# Side-chain substitutions in a nanobody against Immunity protein 35

The site on bacterial Immunity protein 35 poses a mixed chemical problem. Its strands carry aliphatic and aromatic side chains among charged ones, and the adjoining loops are largely polar. A binder must cover the nonpolar surface while satisfying the charges and backbone groups around it.

All structures and binding outcomes here are computed predictions, and none is measured experimentally.

Target sequence: MSLWRFDQVPNAATLTTRQVLEEKKPILVAVHYASDHSWAFLCGTTDDEKDARVIRLGEAHLLDPTIAGISTLPPGHRAYRSLVGGPWTKEKIED

Starting nanobody: EVQLVESGGGVVQPGGSLRLSCVASRIDIAPFIMAWYRQTPGNQRDWLATINSEGKTKYADSVKGRFTVSRDNAKNTVYLQMNSLRPEDTALYYCRDSAGGYWGQGTLVTVSS

Modelled complex:
């Protein structure tokens, strides 16, 4: 059982995609938005609004506990990796 | 910092072709959706084409059948092949990654009759 490492509560809303939830596509990109401090967890396959899904941060963590590795990513930053369990590259994003 | 550098623009006659390149540095484009946009003076950037991490593509109606987007992840590069160019394709062309807020400097395409 992974320790909870995020500074937000598990029931905080996050954005993901149908492909992550239903097609089991890997989470390879995470964004921590400056505007509302929300998260997105993405697979790089869709930008279609119809595929957007809102889940709790705790649910995203249960789906892929390795996202805990970017729990300290500041707002206004994104992180990406080449595979689940691989090292994250973090970078600041423009608003 | 991430840089996306577009190149391959130039002056071409109507009906001509150009191939644009977008080379990324300090980012691995592989997990990202990549897109091409264009902009004319005084207007917002218009979306043209998208290629996802698995190579699936989408096109705006205005360019479908004439433009082809592709990617070469090993070279960290996205391409836009533009055929059957028209004067209304004259614009500054940009590439962008799906999660980024960065725009490159763009590459100018001029189609003159």
């Amino acid at each position: 059982m992974s320790l909870w490492r995020f500074d937000q509560v598990p029931n905080a809303a996050t954005l993901t995609t149908r492909q992550v939830l239903e097609e089991k596509k890997p989470i390879l990109v995470a964004v921590h938005y400056a505007s509302d401090h929300s998260w997105a967890f993405l697979c790089g396959t869709t930008d279609d609004e119809k595929d957007a899904r809102v889940i709790r941060l705790g649910e995203a963590h249960l789906l892929d506990p390795t996202i805990a590795g970017i729990s300290t990513l500041p707002p206004g930053h994104r992180a990406y990796r080449s595979l689940v369990g691989g090292p994250w590259t973090k970078e600041k994003i423009e608003d | 910092e991430v840089q996306l550098v577009e190149s391959g623009g130039g002056v071409v006659q109507p009906g001509g072709s150009l191939r644009l390149s977008c080379v990324a540095s300090r980012i691995d484009i592989a997990p990202f959706i990549m897109a091409w946009y264009r902009q004319t003076p005084g207007n917002q950037r218009d979306w043209l084409a998208t290629i996802n991490s698995e190579g699936k593509t989408k096109y705006a109606d205005s360019v479908k059948g004439r433009f082809t987007v592709s990617r070469d992840n090993a070279k960290n590069t996205v391409y836009l092949q533009m055929n059957s160019l028209r004067p209304e394709d004259t614009a500054l062309y940009y590439c962008r990654d799906s999660a980024g807020g960065y725009w490159g400097q763009g590459t100018l395409v001029t189609v003159s009759s």

Numbering is sequential along each chain and follows no antibody scheme. Substitutions are always in the binder, and each variant is compared with the parent sequence, the best design up to that point.

## E54K/Y102S

Binder E54, in CDR2, forms a salt bridge with target K25 and touches T45. Y102, in CDR3, hydrogen-bonds to the target's K92 backbone and contacts E94.

The binder bearing E54K/Y102S is predicted to engage the target less tightly than the parent sequence does, and is dropped. It cannot be placed reliably. Repulsion between the new lysine and K25 is plausible, although Y102S may also contribute.

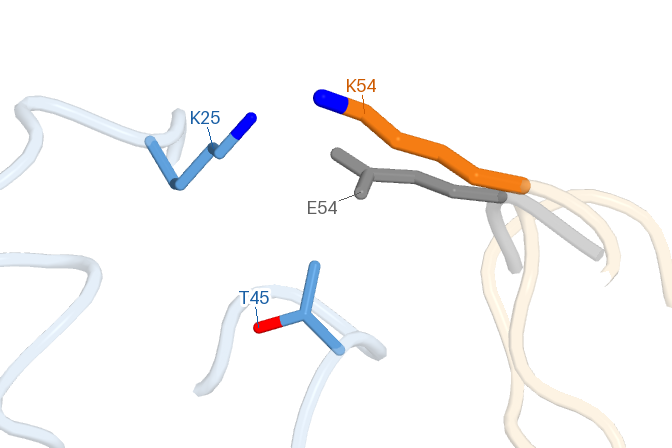
E54K near target K25 and T45, overlaid on the parent's pose, with the old side chain gray, the new one orange and target residues blue. Throughout, dashed lines are the polar contacts of just the one model drawn; a bond that most other predictions lack is treated as absent in the text.

## F32Y/A99S

Binder F32, in CDR1, rests against target V29, R78 and Y80. A99, in CDR3, only grazes target V29, V31, R78 and I93.

The binder with F32Y/A99S should bind less avidly than the parent sequence, which stays. Its pose is uncertain. Both substitutions add a hydroxyl near nonpolar side chains, where shedding water may be costly.

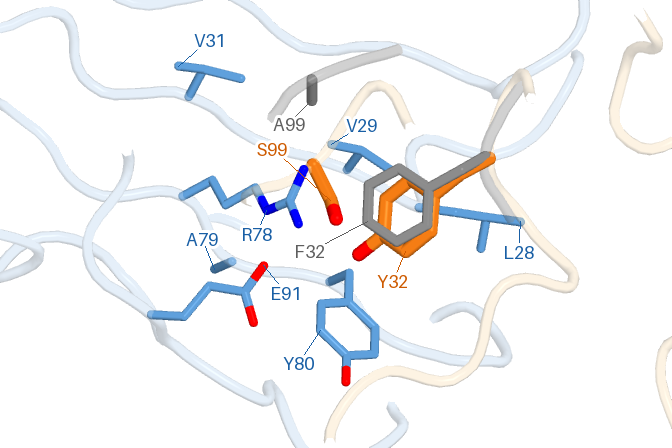
F32Y/A99S overlaid on the parent's pose, near target V29, R78 and Y80.

## I33L/N52D

Binder I33, in CDR1, lies along the target's G44–D47 loop. N52, in CDR2, touches target T45 and hydrogen-bonds to its backbone.

I33L/N52D leaves the nanobody a weaker predicted binder and is discarded. No dependable pose emerges. Aspartate lacks asparagine's side-chain hydrogen-bond donor, and leucine branches differently from isoleucine, so either could disturb the fit.

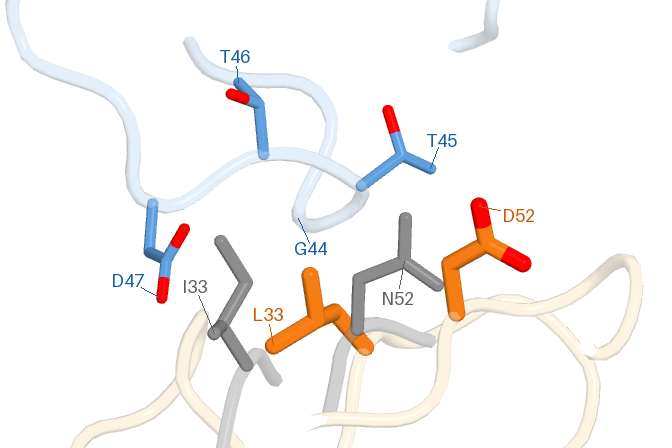
I33L/N52D beside target G44, T45, T46 and D47.

## N52L/Y102H

This variant replaces the binder's contacts from N52 to the target's T45 backbone and from Y102 to target K92 and E94.

In this model, N52L/Y102H appears to leave the nanobody worse at binding, so the parent sequence remains. Placement is again unreliable. Leucine cannot make the asparagine's hydrogen bond, a possible cause that cannot be separated from Y102H.

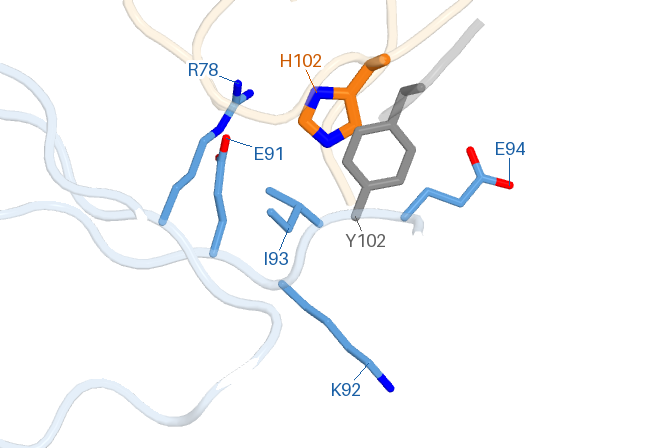
Y102H overlaid on the parent's pose, near target K92, I93 and E94.

## R26H/Y102Q

Binder R26, in CDR1, makes marginal contact with target Y80 and E91, while Y102 meets target K92 and E94.

The binder bearing R26H/Y102Q is predicted to engage the target more tightly than the parent sequence does, and replaces it. H26 remains peripheral, and Q102 keeps the E94 contact but loses the hydrogen bond to K92. These contacts do not explain the gain.

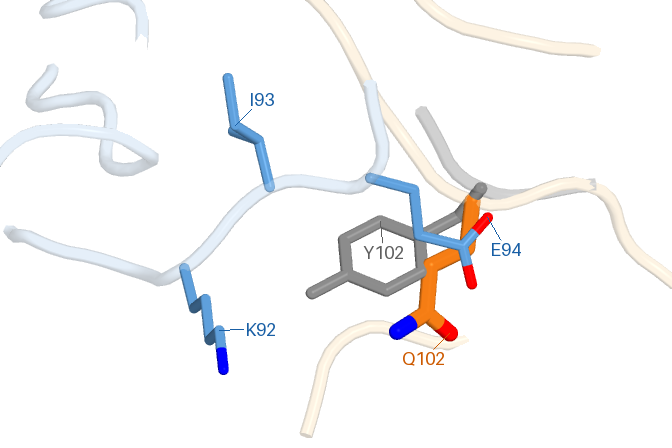
Y102Q beside target K92, I93 and E94.

## S53D/G100S

Binder S53, in CDR2, sits against target G44 and hydrogen-bonds to its backbone. G100, in CDR3, pairs backbone to backbone with target E94.

The binder with S53D/G100S should bind far less avidly than the parent sequence and is not kept. The model finds no convincing pose. In this arrangement, aspartate may suit the G44 backbone poorly, or serine may restrict CDR3.

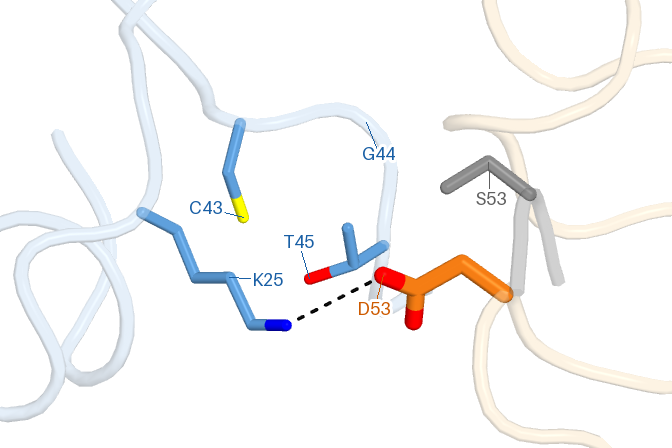
S53D near target K25, G44 and T45.

## S53E/D97L

Binder S53 is hydrogen-bonded to target G44, and D97, in CDR3, forms a salt bridge with target R78.

S53E/D97L leaves the nanobody a stronger predicted binder and becomes the parent sequence. The pose shifts: E53 forms a salt bridge with target K25 and touches T45, while L97 leans against target Y80. Binder H26 and D28 gain backbone hydrogen bonds to target T89 and S82, respectively, and I27 reaches R81. Binder D28 loses its hydrogen bond to Y80, and P31 leaves V29 and Y80.

An acid beside a lysine and a leucine against an aromatic ring are both sensible matches, but neither can be credited alone.

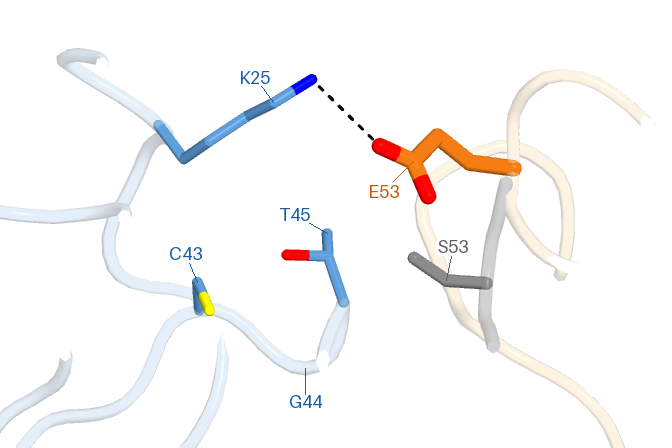
S53E near target K25, G44 and T45.

## S98D/G100N

In the shifted pose, binder S98, in CDR3, brushes target G44 and Y80, and G100 makes a backbone hydrogen bond to target R78.

In this model, S98D/G100N appears to leave the nanobody better at binding, and both substitutions carry forward. D98 contacts Y80 and hydrogen-bonds to it, N100 retains the R78 bond, and binder V2 gains a backbone hydrogen bond to target E91. A carboxylate is a good acceptor for a tyrosine hydroxyl, which may account for part of the gain.

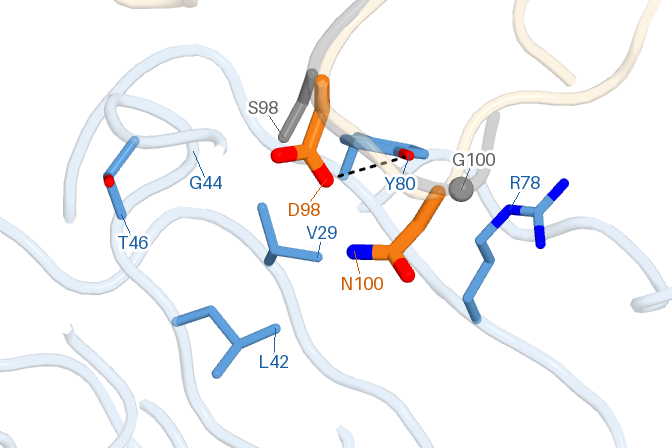
S98D/G100N near target G44, R78 and Y80.

## F32Q/G101E

Binder F32 now contacts target L28, G44 and Y80. G101, in CDR3, makes a backbone hydrogen bond to Y80.

The binder bearing F32Q/G101E is predicted to engage the target much less tightly than the parent sequence does, and is dropped. Its position is unresolved. Glutamine probably covers the nonpolar patch poorly, and glutamate may crowd the backbone contact.

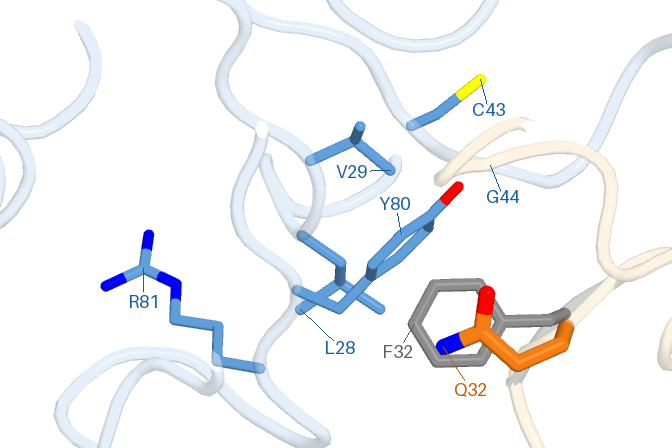
F32Q overlaid on the parent's pose, near target L28, G44 and Y80.

## L97P/N100F

Binder L97 lies against target Y80, and N100 holds the backbone hydrogen bond to target R78.

The binder with L97P/N100F should bind far less avidly than the parent sequence, which stays. P97 makes no stable contact, while F100 settles against target V29, R78 and Y80 without that hydrogen bond. Binder H26 loses its bond to target T89, and like charges approach: binder R96 to target R78, and binder D98 to target D47. CDR3 seems to rearrange at a cost the new aromatic contacts cannot repay.

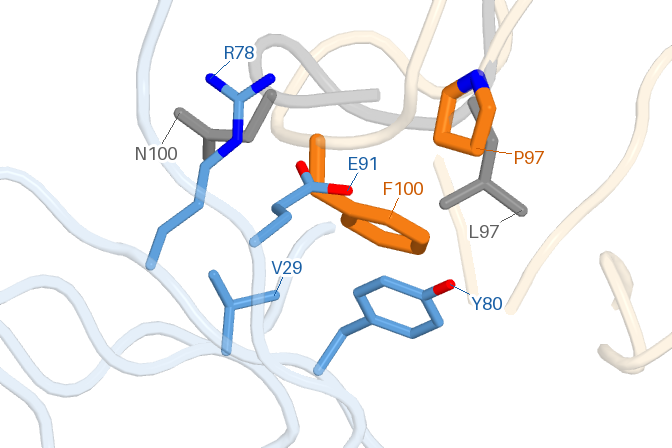
L97P/N100F near target V29, R78 and Y80, with the parent overlaid on the variant's pose.

## I33L/Q102Y

Binder I33 pairs its backbone with target G44 and touches T45, T46 and D47. Q102 now contacts target E91 and hydrogen-bonds to the K92 backbone.

I33L/Q102Y leaves the nanobody a weaker predicted binder and is discarded. L33 reproduces the loop contacts, but Y102 only skims target R78, Y80 and E91. Binder E1 and V2 also lose their interactions with E91. This suggests that tyrosine fits the present pose poorly, though leucine may share the cost.

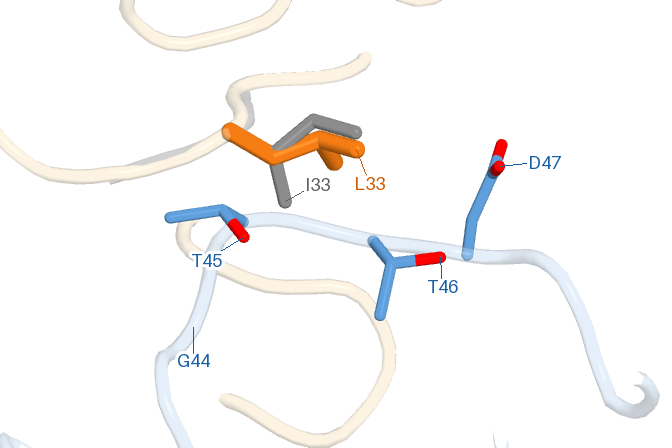
I33L beside target G44, T45, T46 and D47.

## E53D/L97I

Binder E53 forms a salt bridge with target K25 and touches T45, while L97 contacts target Y80.

In this model, E53D/L97I appears to leave the nanobody no better or worse at binding, and the parent sequence is retained. D53 preserves both interactions, I97 makes only light contact with Y80, and binder F32 gains contact with target V29. In this pose the shorter acid appears sufficient to reach K25.

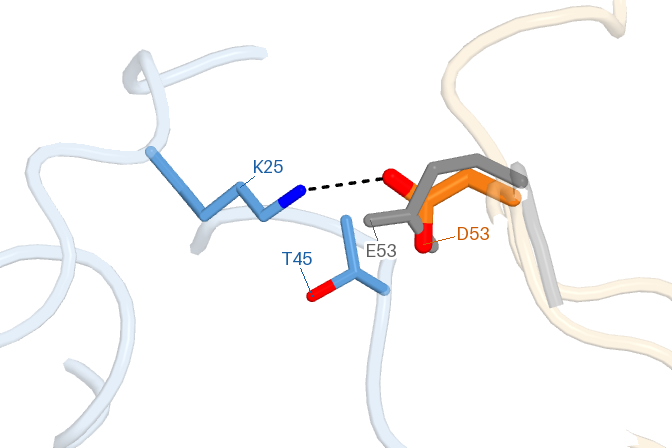
E53D beside target K25 and T45.

## F32G/L97I

Binder F32 covers target L28, G44 and Y80, and L97 also meets Y80.

The binder bearing F32G/L97I is predicted to engage the target much less tightly than the parent sequence does, and is not kept. No trustworthy pose results. Because L97I is tolerated alongside E53D, removing the phenylalanine ring is the likelier cause.

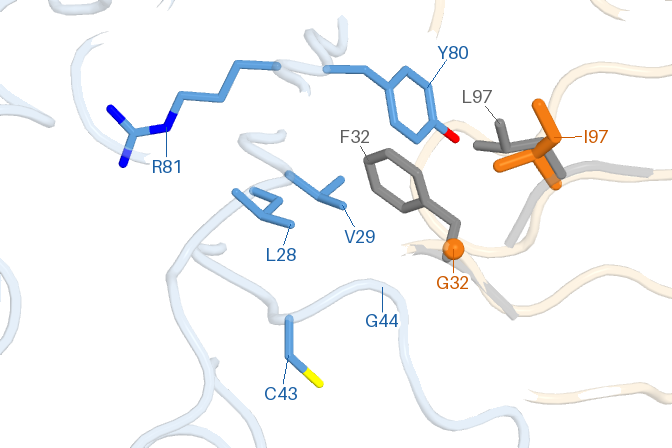
F32G/L97I overlaid on the parent's pose, near target L28, G44 and Y80.

## N100D/Q102R

Binder N100 hydrogen-bonds through backbone to target R78, and Q102 meets target E91 and the K92 backbone.

The binder with N100D/Q102R should bind about as avidly as the parent sequence, which stays. D100 keeps the R78 bond and R102 touches E91, but neither forms a salt bridge. The hydrogen bonds from binder Q102, V2 and D98 to target K92, E91 and Y80, respectively, disappear. Complementary charges may offset these losses, although the contacts do not show it.

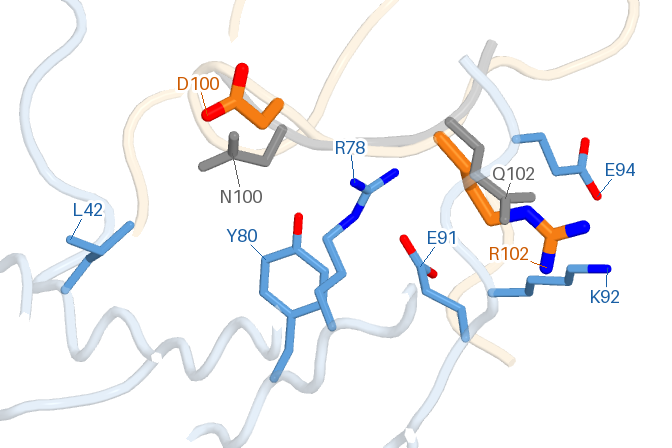
N100D/Q102R near target R78, Y80, E91 and K92.

## T50S/E53D

Binder T50, in CDR2, hydrogen-bonds to target D47, and E53 pairs with target K25 while touching T45.

T50S/E53D leaves the nanobody a stronger predicted binder and becomes the parent sequence. S50 and D53 retain these interactions, and binder V2 exchanges its hydrogen bond to target E91 for contact with T89. The contacts offer no clear explanation. Since E53D gives no net gain with L97I, serine may be helping here, or isoleucine may mask a benefit there.

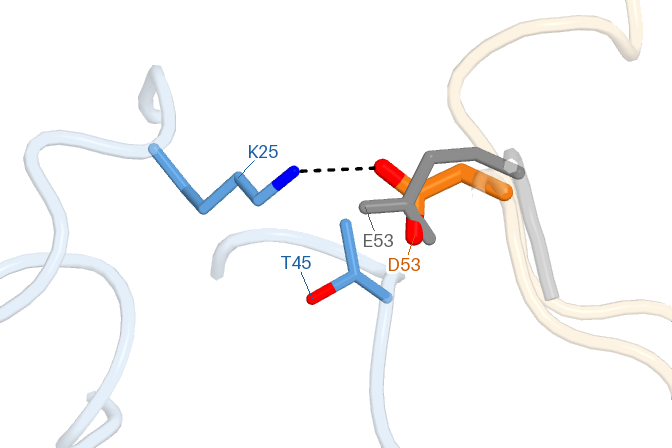
E53D beside target K25 and T45.

## D53Y/Q102H

Binder D53 makes a salt bridge with target K25 and touches T45. Q102 contacts target E91 and the K92 backbone.

In this model, D53Y/Q102H appears to leave the nanobody far worse at binding, and it is dropped. Y53 touches K25 and T45 and hydrogen-bonds to the lysine, while H102 hydrogen-bonds to target Y80 and E91. However, binder E54 also loses its salt bridge with K25, and D98 its hydrogen bond to Y80. The new neutral bonds probably cannot replace the charge pairing.

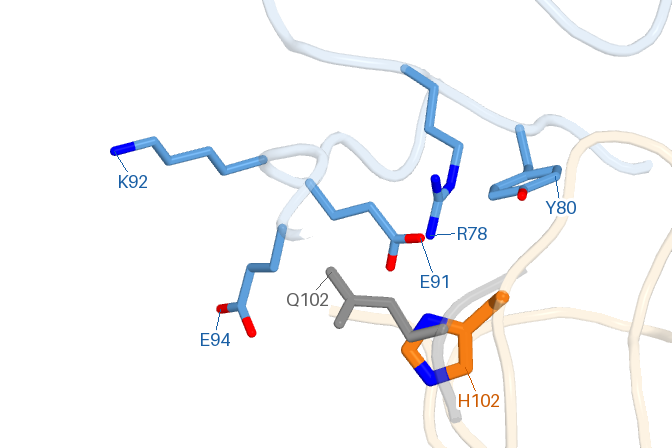
Q102H near target Y80, E91 and K92.

## E54Q/D98T

Binder E54 forms a salt bridge with target K25, and D98 contacts and hydrogen-bonds to target Y80.

The binder bearing E54Q/D98T is predicted to engage the target much less tightly than the parent sequence does, and is discarded. Q54 has no persistent partner, T98 touches target G44 instead of Y80, and binder F32 also loses Y80. Removing both carboxylates probably loosens separate parts of the interface, in unknown proportions.

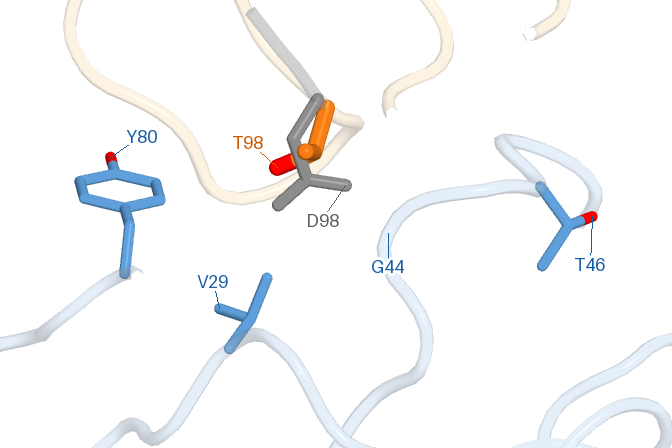
D98T near target G44 and Y80.

## The resulting design

The best design is the T50S/E53D variant, which differs from the start by R26H/T50S/S53D/D97L/S98D/G100N/Y102Q. It is predicted to bind far better than the starting nanobody, with a confidently modelled interface.

Final sequence: EVQLVESGGGVVQPGGSLRLSCVASHIDIAPFIMAWYRQTPGNQRDWLASINDEGKTKYADSVKGRFTVSRDNAKNTVYLQMNSLRPEDTALYYCRLDANGQWGQGTLVTVSS

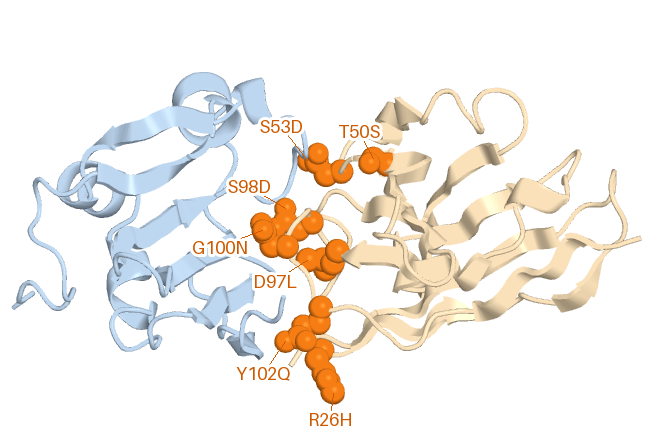
The final complex, with the target pale blue, the binder pale orange and side chains that differ from the start as orange spheres.

## What the predictions favor at this site

The predictions favor nonpolar coverage of target Y80 by binder I27, F32 and L97, with the F32 ring also reaching L28. An aspartate at binder position 98 supplies a hydrogen bond to the same tyrosine.

At the polar loops, they favor acids at binder positions 53 and 54 facing target K25, and a small hydroxyl side chain at 50 and a lysine at 58 facing target D47. Binder I33 lies along the G44–D47 loop. Backbone hydrogen bonds from binder H26, D28, N100 and G101 complete the interface, along with a glutamine at 102 beside target E91 and K92.

In the final pose, the changes to avoid are removing the acids near K25 or at binder position 98, replacing F32 with glycine or a polar residue, and placing proline at 97 together with a bulky aromatic at 100. Every variant carries paired substitutions, so these individual preferences remain inferences.